# Designing a minibinder for a bacterial tetratricopeptide repeat protein

The target is a bacterial tetratricopeptide repeat protein: MSPGSRFRYDLFLPHPARQPGTVKRKTLSALAVSKQDHYNEGMELFAQDRLEEAIAAYQRALEDDPGYSDALHALAMTYAHQEKLDEAIEIGKRLIEVAPDDELAYTSLSIFYQQKGMIAEAEHIAAQARTLSWKRQLSDKKNSGDS

Starting binder: MIERLREIVRFIKDLLRKYKNKELSDEDFEKLMKFFEDSDEIREALRSAYEVIKKSSKSEDGKEAIEGFLWLLKQIAFRLKARIALEERRRRRR

Co-folded model of the target and the binder:
Amino acid sequence: MSPGSRFRYDLFLPHPARQPGTVKRKTLSALAVSKQDHYNEGMELFAQDRLEEAIAAYQRALEDDPGYSDALHALAMTYAHQEKLDEAIEIGKRLIEVAPDDELAYTSLSIFYQQKGMIAEAEHIAAQARTLSWKRQLSDKKNSGDS
Amino acid sequence: MIERLREIVRFIKDLLRKYKNKELSDEDFEKLMKFFEDSDEIREALRSAYEVIKKSSKSEDGKEAIEGFLWLLKQIAFRLKARIALEERRRRRR
């Protein structure tokens, strides 16, 4: 038993209930699971209404990339779908940090605050979304002209 | 089936981009309604939001109503993407 253990896969693996050749081979996935693979698995599970498993898959995607905005969005939506608004709000705040120019991320967070009855916070976030929309519309008019 | 869902998701993405510069057209709205002809709940939500937008954007800056409508489209697209992921998984298992 090496004390200077690297990340030891066999340490979490060796239980006799390994169900060899099927589950372990698939979960060990020599394919090196990427953030996209974890995200897609989460979306698949969400479509089957397996929400807790979808959350776990989104969280694995975020372990690979903590700024993965697609996974943050999916995680927040899934928490909100479960009516777990505290969790949805926490994730919505992270989504804004990684995607500060995404107007709809602010709208999502505002809606989560509204659903929780936190009206002052909801209004503050909604104002930020309108400011971003305003800046974008002004920039687009300047580029595209009037016709 | 999966191609149809991808078409709807792309249409919604295009709306989310396009709307930054333009009002939603009645043609775009009718296409959305056609995509969801089997869901009265979705159709009713879309219709209610669109009517508010039409009134607001013509008389005042209806950005709040528009943001709500775009958010609804994003939710719908999210659910469609989830179904696409499931169907893609099934194709890969063949």

Every structure and binding outcome here comes from computation rather than experiment.

## N21D

Q: Binder loop residue N21 rests against target D140. How does N21D compare with the starting design?

A: It is predicted to bind more weakly. The binder shifts, D21 finds no steady partner, and binder W71 loses its hydrogen bond to target S108, which may explain the decline. The starting design remains the current lead.

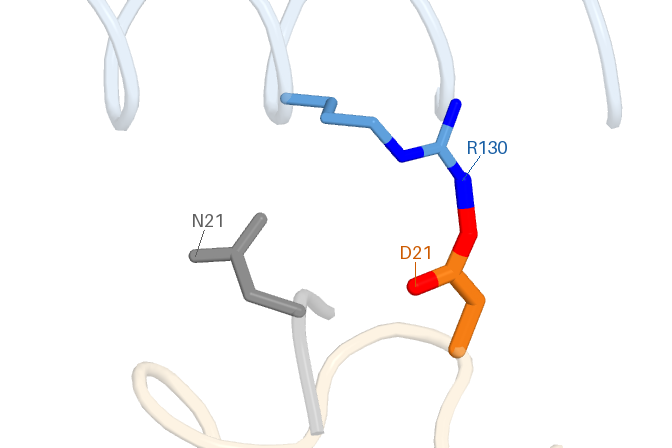
N21D near target R130, with the old side chain gray, the new one orange and target residues blue. In every panel, a dashed line is a polar contact in that particular model; the description keeps to bonds found in a majority of the models.

## W71Q

Q: W71, on binder helix 4, contacts target T107, S108 and I111. What's the verdict on W71Q?

A: Unfavorable: much weaker predicted binding, with no reliable placement. Glutamine probably cannot replace the ring's broad packing surface.

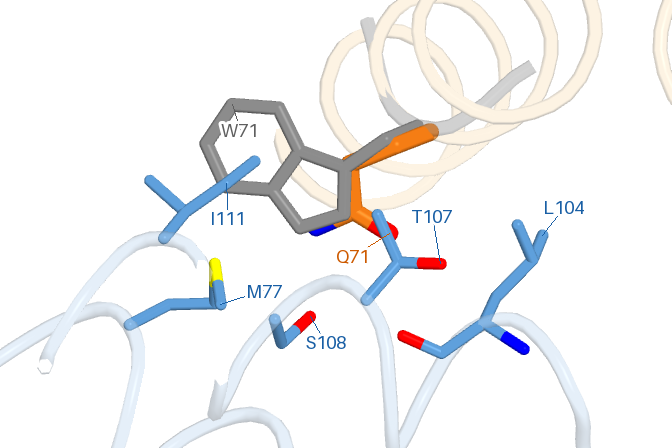
W71Q overlaid on the lead's pose, near target T107, S108 and I111.

## N21Y

Q: What affinity change is expected when N21Y puts a ring at the binder position touching target D140?

A: The prediction shows none to speak of, so the lead stands. In a shifted pose, Y21 meets target R130. Binder K20 gains a salt bridge to target E103 while binder K74 loses one to target D102, so gains and losses may cancel.

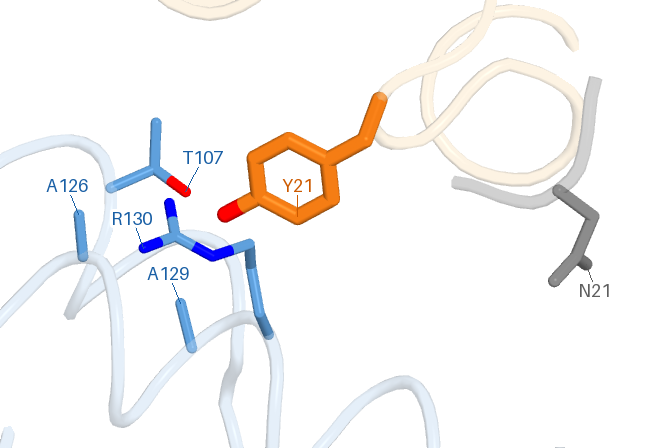
N21Y near target A129 and R130.

## W71R/R89N

Q: Binder W71 lies against target T107, S108 and I111, while R89, further along helix 4, forms a salt bridge with target E44. Does W71R/R89N bind more tightly?

A: No; predicted binding is far weaker, and the pose is uncertain. Losing either the aromatic ring or the charge pair could be responsible.

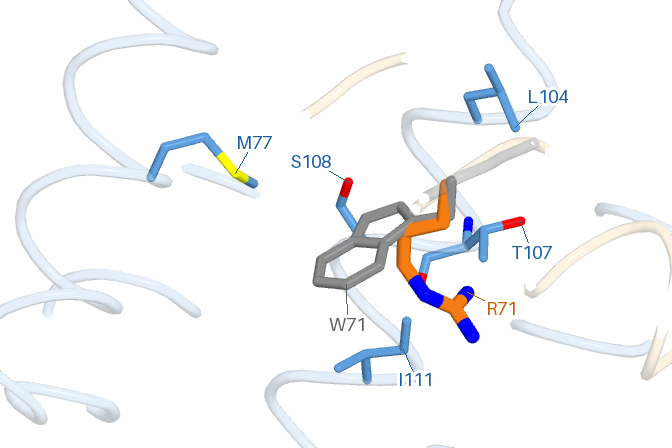
W71R overlaid on the lead's pose, near target T107, S108 and I111.

## F78M

Q: F78, on binder helix 4, nestles among target M43, F46, A74 and M77. How does F78M compare with the current lead?

A: It is predicted to bind far more weakly, without a dependable pose. Methionine is hydrophobic too, so this pocket seems to need phenylalanine's shape.

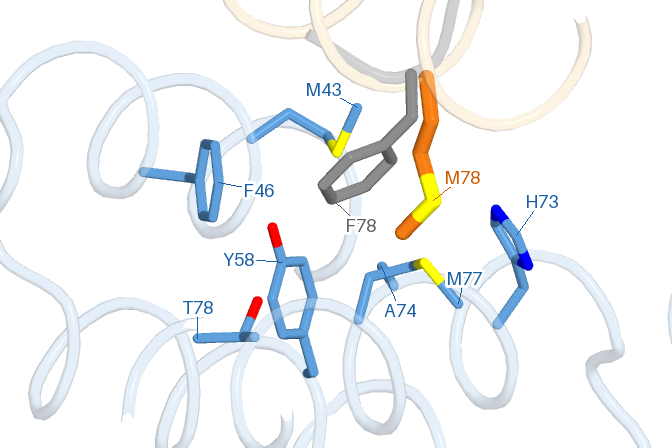
F78M overlaid on the lead's pose, among target M43, F46, A74 and M77.

## A82M/R83I

Q: On binder helix 4, A82 sits against target M43 and A47, and R83 grazes that same target alanine. What's the verdict on A82M/R83I?

A: Unfavorable: much weaker computed binding and no convincing placement. Methionine may crowd a tight spot, though R83I could also contribute.

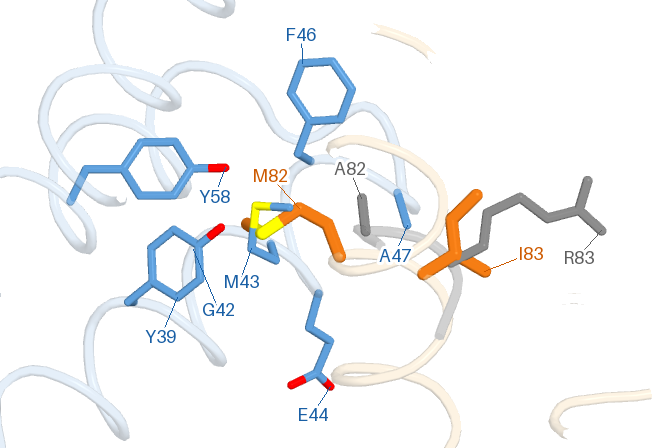
A82M/R83I overlaid on the lead's pose, near target M43 and A47.

## E67D/A82V

Q: Binder E67, on helix 4, brushes target L104, T107 and R130, while binder A82 meets target M43 and A47. What affinity change is expected for E67D/A82V?

A: A large predicted decrease, with the pose in doubt. Crowding at position 82 is again plausible, but its effect cannot be separated from that of E67D.

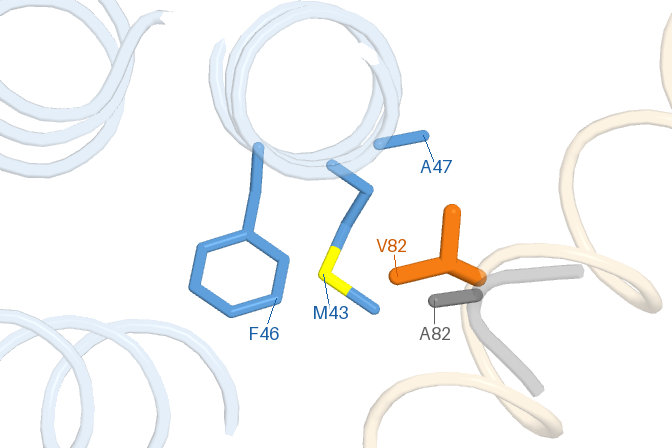
A82V near target M43, F46 and A47.

## S39N/W71Y

Q: Binder loop residue S39 has no steady target partner, and binder W71 contacts target T107, S108 and I111. Does S39N/W71Y bind more tightly?

A: Yes, it is predicted to, and it becomes the current lead. The binder shifts, and Y71 touches target M77, S108, I111 and F112, while binder N39 stays unengaged. Keeping an aromatic ring may preserve packing that glutamine and arginine cannot, although neither S39N nor W71Y is tested alone.

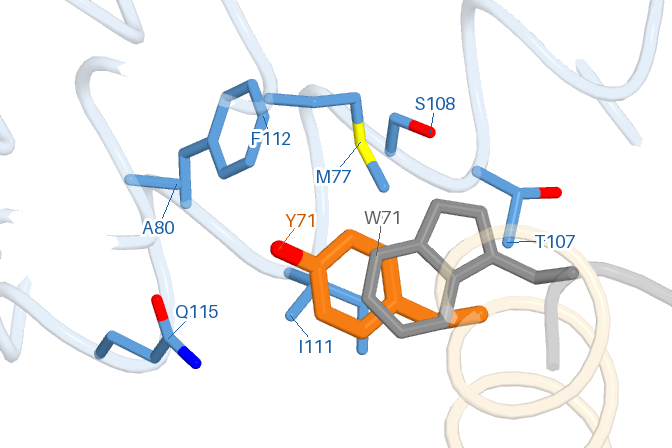
W71Y among target M77, S108, I111 and F112.

## E64M/F78D

Q: Binder E64, on helix 4, skims target Q114, and binder F78 fills the pocket around target F46. How does E64M/F78D compare with the current lead?

A: Modelled binding is far weaker, with no trustworthy pose. Burying aspartate's charge among nonpolar residues is a likely cost, though E64M may add to it.

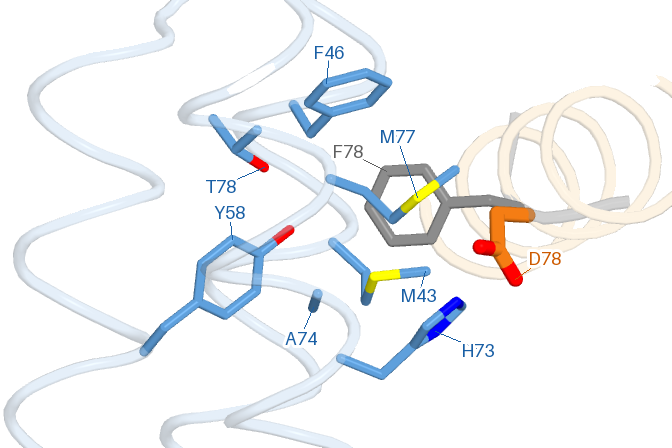
F78D overlaid on the lead's pose, among target M43, F46, A74 and M77.

## F78Y/R89A

Q: Binder F78 occupies that same pocket, and binder R89 pairs with target E44. What's the verdict on F78Y/R89A?

A: Unfavorable: much weaker predicted binding. In a shifted pose, Y78 keeps the pocket contacts and adds hydrogen bonds to target Y58 and T78. Binder A89 still touches target E44, without a salt bridge. Either the lost bridge or the cost of burying a hydroxyl could outweigh the new bonds.

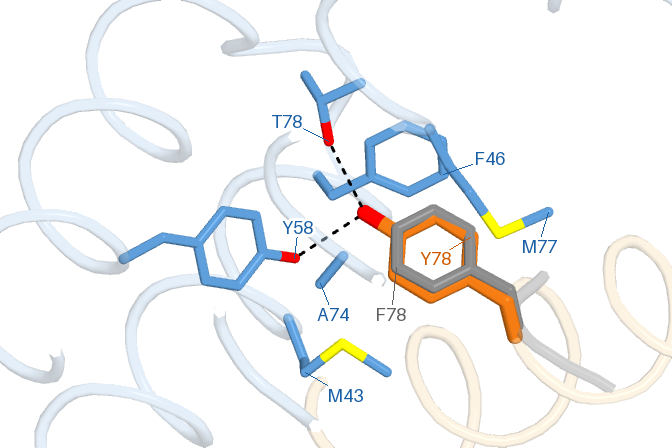
F78Y near target F46, Y58 and T78.

## L16E/K20M

Q: L16, on binder helix 1, touches target L104. Binder loop residue K20 lies against target R136 and has a backbone hydrogen bond with target Q137. What affinity change is expected for L16E/K20M?

A: A predicted increase, so both substitutions join the lead. E16 still touches target L104, while M20 settles among target E103, T107, A129, R130 and S133. As the pose shifts, binder Y71 trades target M77, S108 and F112 for Q115, and binder N21 and K74 gain hydrogen bonds to target S133 and T107, respectively. Neutral methionine may suit this arginine-flanked patch better than lysine, but the credit belongs to the pair.

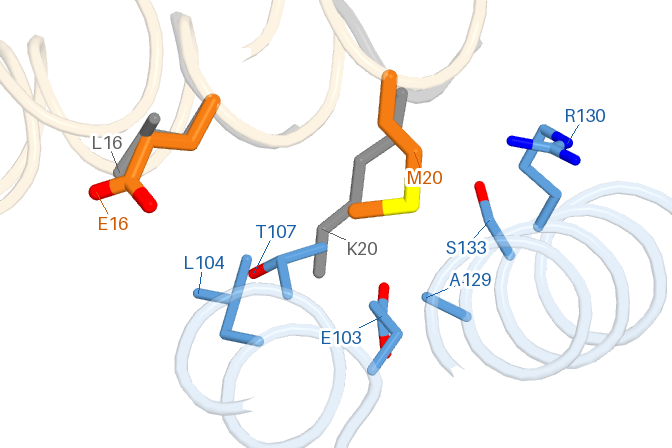
L16E/K20M near target E103, L104, T107 and S133.

## E67R

Q: Binder E67 now rests against target Q114. Does E67R bind more tightly than the current lead?

A: No; computed binding is far weaker. R67 keeps that contact, but the pose shifts. Binder M20 loses target E103 and R130, and binder K74 loses its hydrogen bond to the backbone of target L104. The longer, oppositely charged side chain may disturb the fit elsewhere.

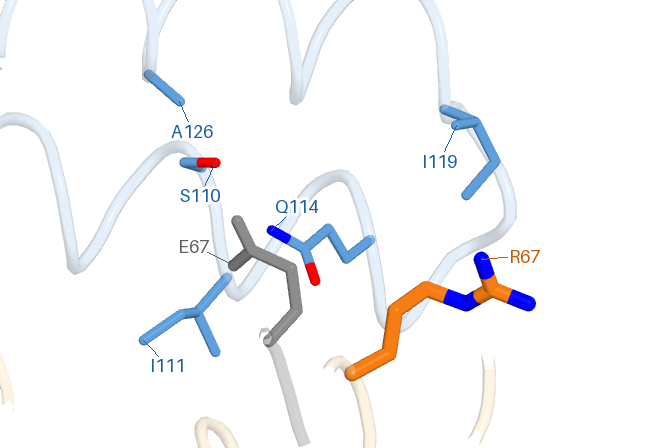
E67R near target I111 and Q114.

## L86E/R89A

Q: On binder helix 4, L86 contacts target A47 and R89 pairs with target E44. How does L86E/R89A compare with the current lead?

A: It is predicted to bind about as well, and is not kept. E86 only grazes target E44, A47 and Q48, while A89 touches target E44 without the salt bridge. That bridge seems dispensable here, casting suspicion on F78Y in the earlier pair.

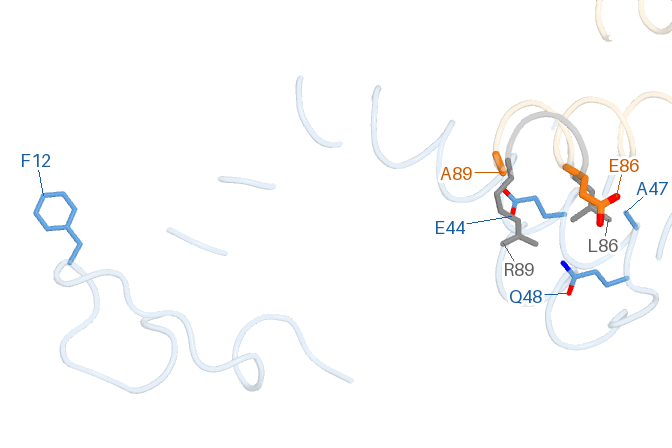
L86E/R89A near target E44, A47 and Q48.

## R17Q/N21D

Q: R17, on binder helix 1, forms a salt bridge with target E103, touches target L104 and lies near the like-charged target R136. Binder N21 hydrogen-bonds to target S133. What's the verdict on R17Q/N21D?

A: Indifferent: no real predicted change, so the lead stands. The pose shifts, Q17 merely brushes target R136, and D21 forms a salt bridge with that arginine while approaching the negative target E103. One charge pair may simply replace another.

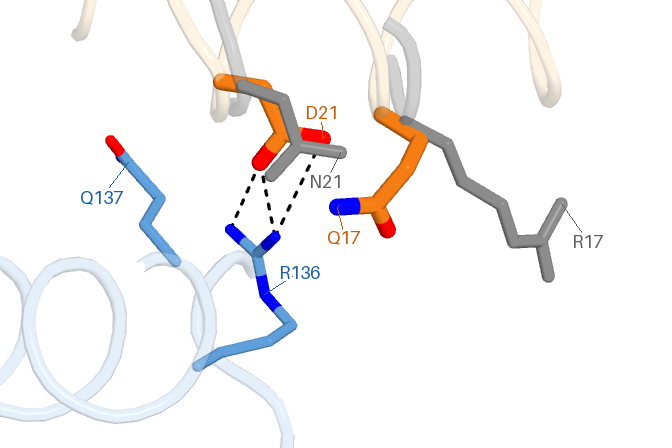
R17Q/N21D near target R136 and Q137.

## R83P

Q: R83, on binder helix 4, makes only light contact with target A47. What affinity change is expected for R83P?

A: A large predicted decrease, and the binder cannot be placed reliably, so the current lead stays. So slight a contact hardly explains the loss. Proline lacks the backbone NH that a helix uses for hydrogen bonding, and it probably distorts the helix that carries binder F78 and A82.

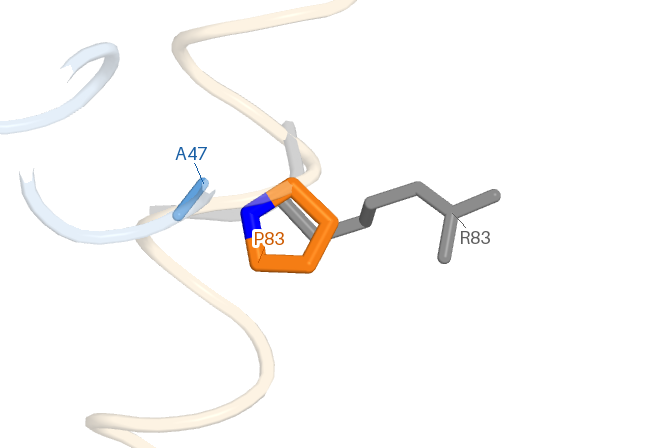
R83P overlaid on the lead's pose, near target A47.

## N21D with R17 retained

Q: Binder N21 still hydrogen-bonds to target S133. With N21D alone, does the design bind more tightly than the current lead?

A: Yes, it is predicted to bind more tightly, and the substitution is kept. D21 gives up the hydrogen bond and lies against target R130, whose positive charge may suit it, though no salt bridge appears. The same substitution sets the starting design back, so its value seems to depend on its surroundings. Comparison with R17Q/N21D also suggests that binder R17 is worth keeping.

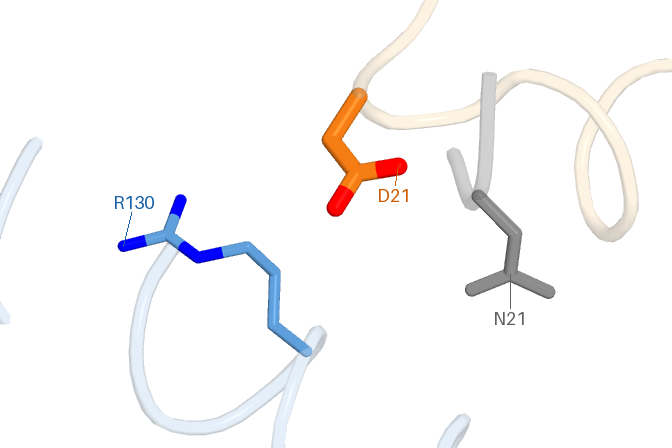
N21D beside target R130.

## What the target wants from a binder

The best design carries L16E/K20M/N21D/S39N/W71Y. It has a confidently modelled interface and is predicted to bind far better than the start.

Final sequence: MIERLREIVRFIKDLERKYMDKELSDEDFEKLMKFFEDNDEIREALRSAYEVIKKSSKSEDGKEAIEGFLYLLKQIAFRLKARIALEERRRRRR

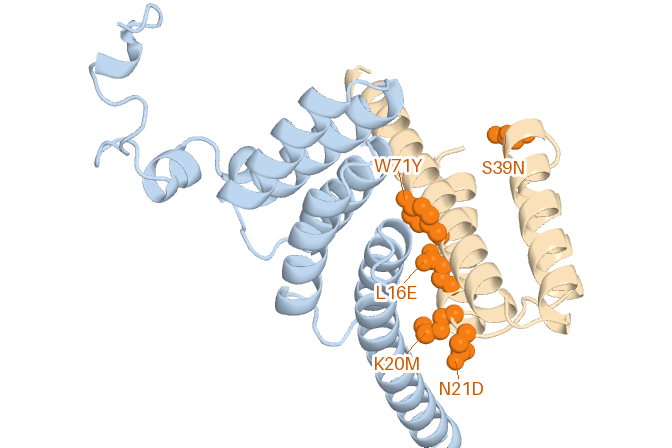
The whole final complex, with the target pale blue, the binder pale orange and the substituted side chains as orange spheres.

The predictions favor a binder anchored by helix 4. They prefer phenylalanine at 78 for the pocket of target M43, F46, A74 and M77, an aromatic ring at 71 against target I111, and probably a small alanine at 82. Binder E67 hydrogen-bonds to target Q114, while binder L70 and K74 engage target T107 and I111. Binder positions 86 and 89 appear more tolerant.

On binder helix 1 and its adjoining loop, the predictions favor E16 together with M20, R17 paired with target E103, and D21 once the other substitutions are present. They disfavor methionine at 78, glutamine at 71, arginine at 67 and proline at 83. With less certainty, since these come in pairs, they also argue against polar groups at 78, arginine at 71 and added bulk at 82.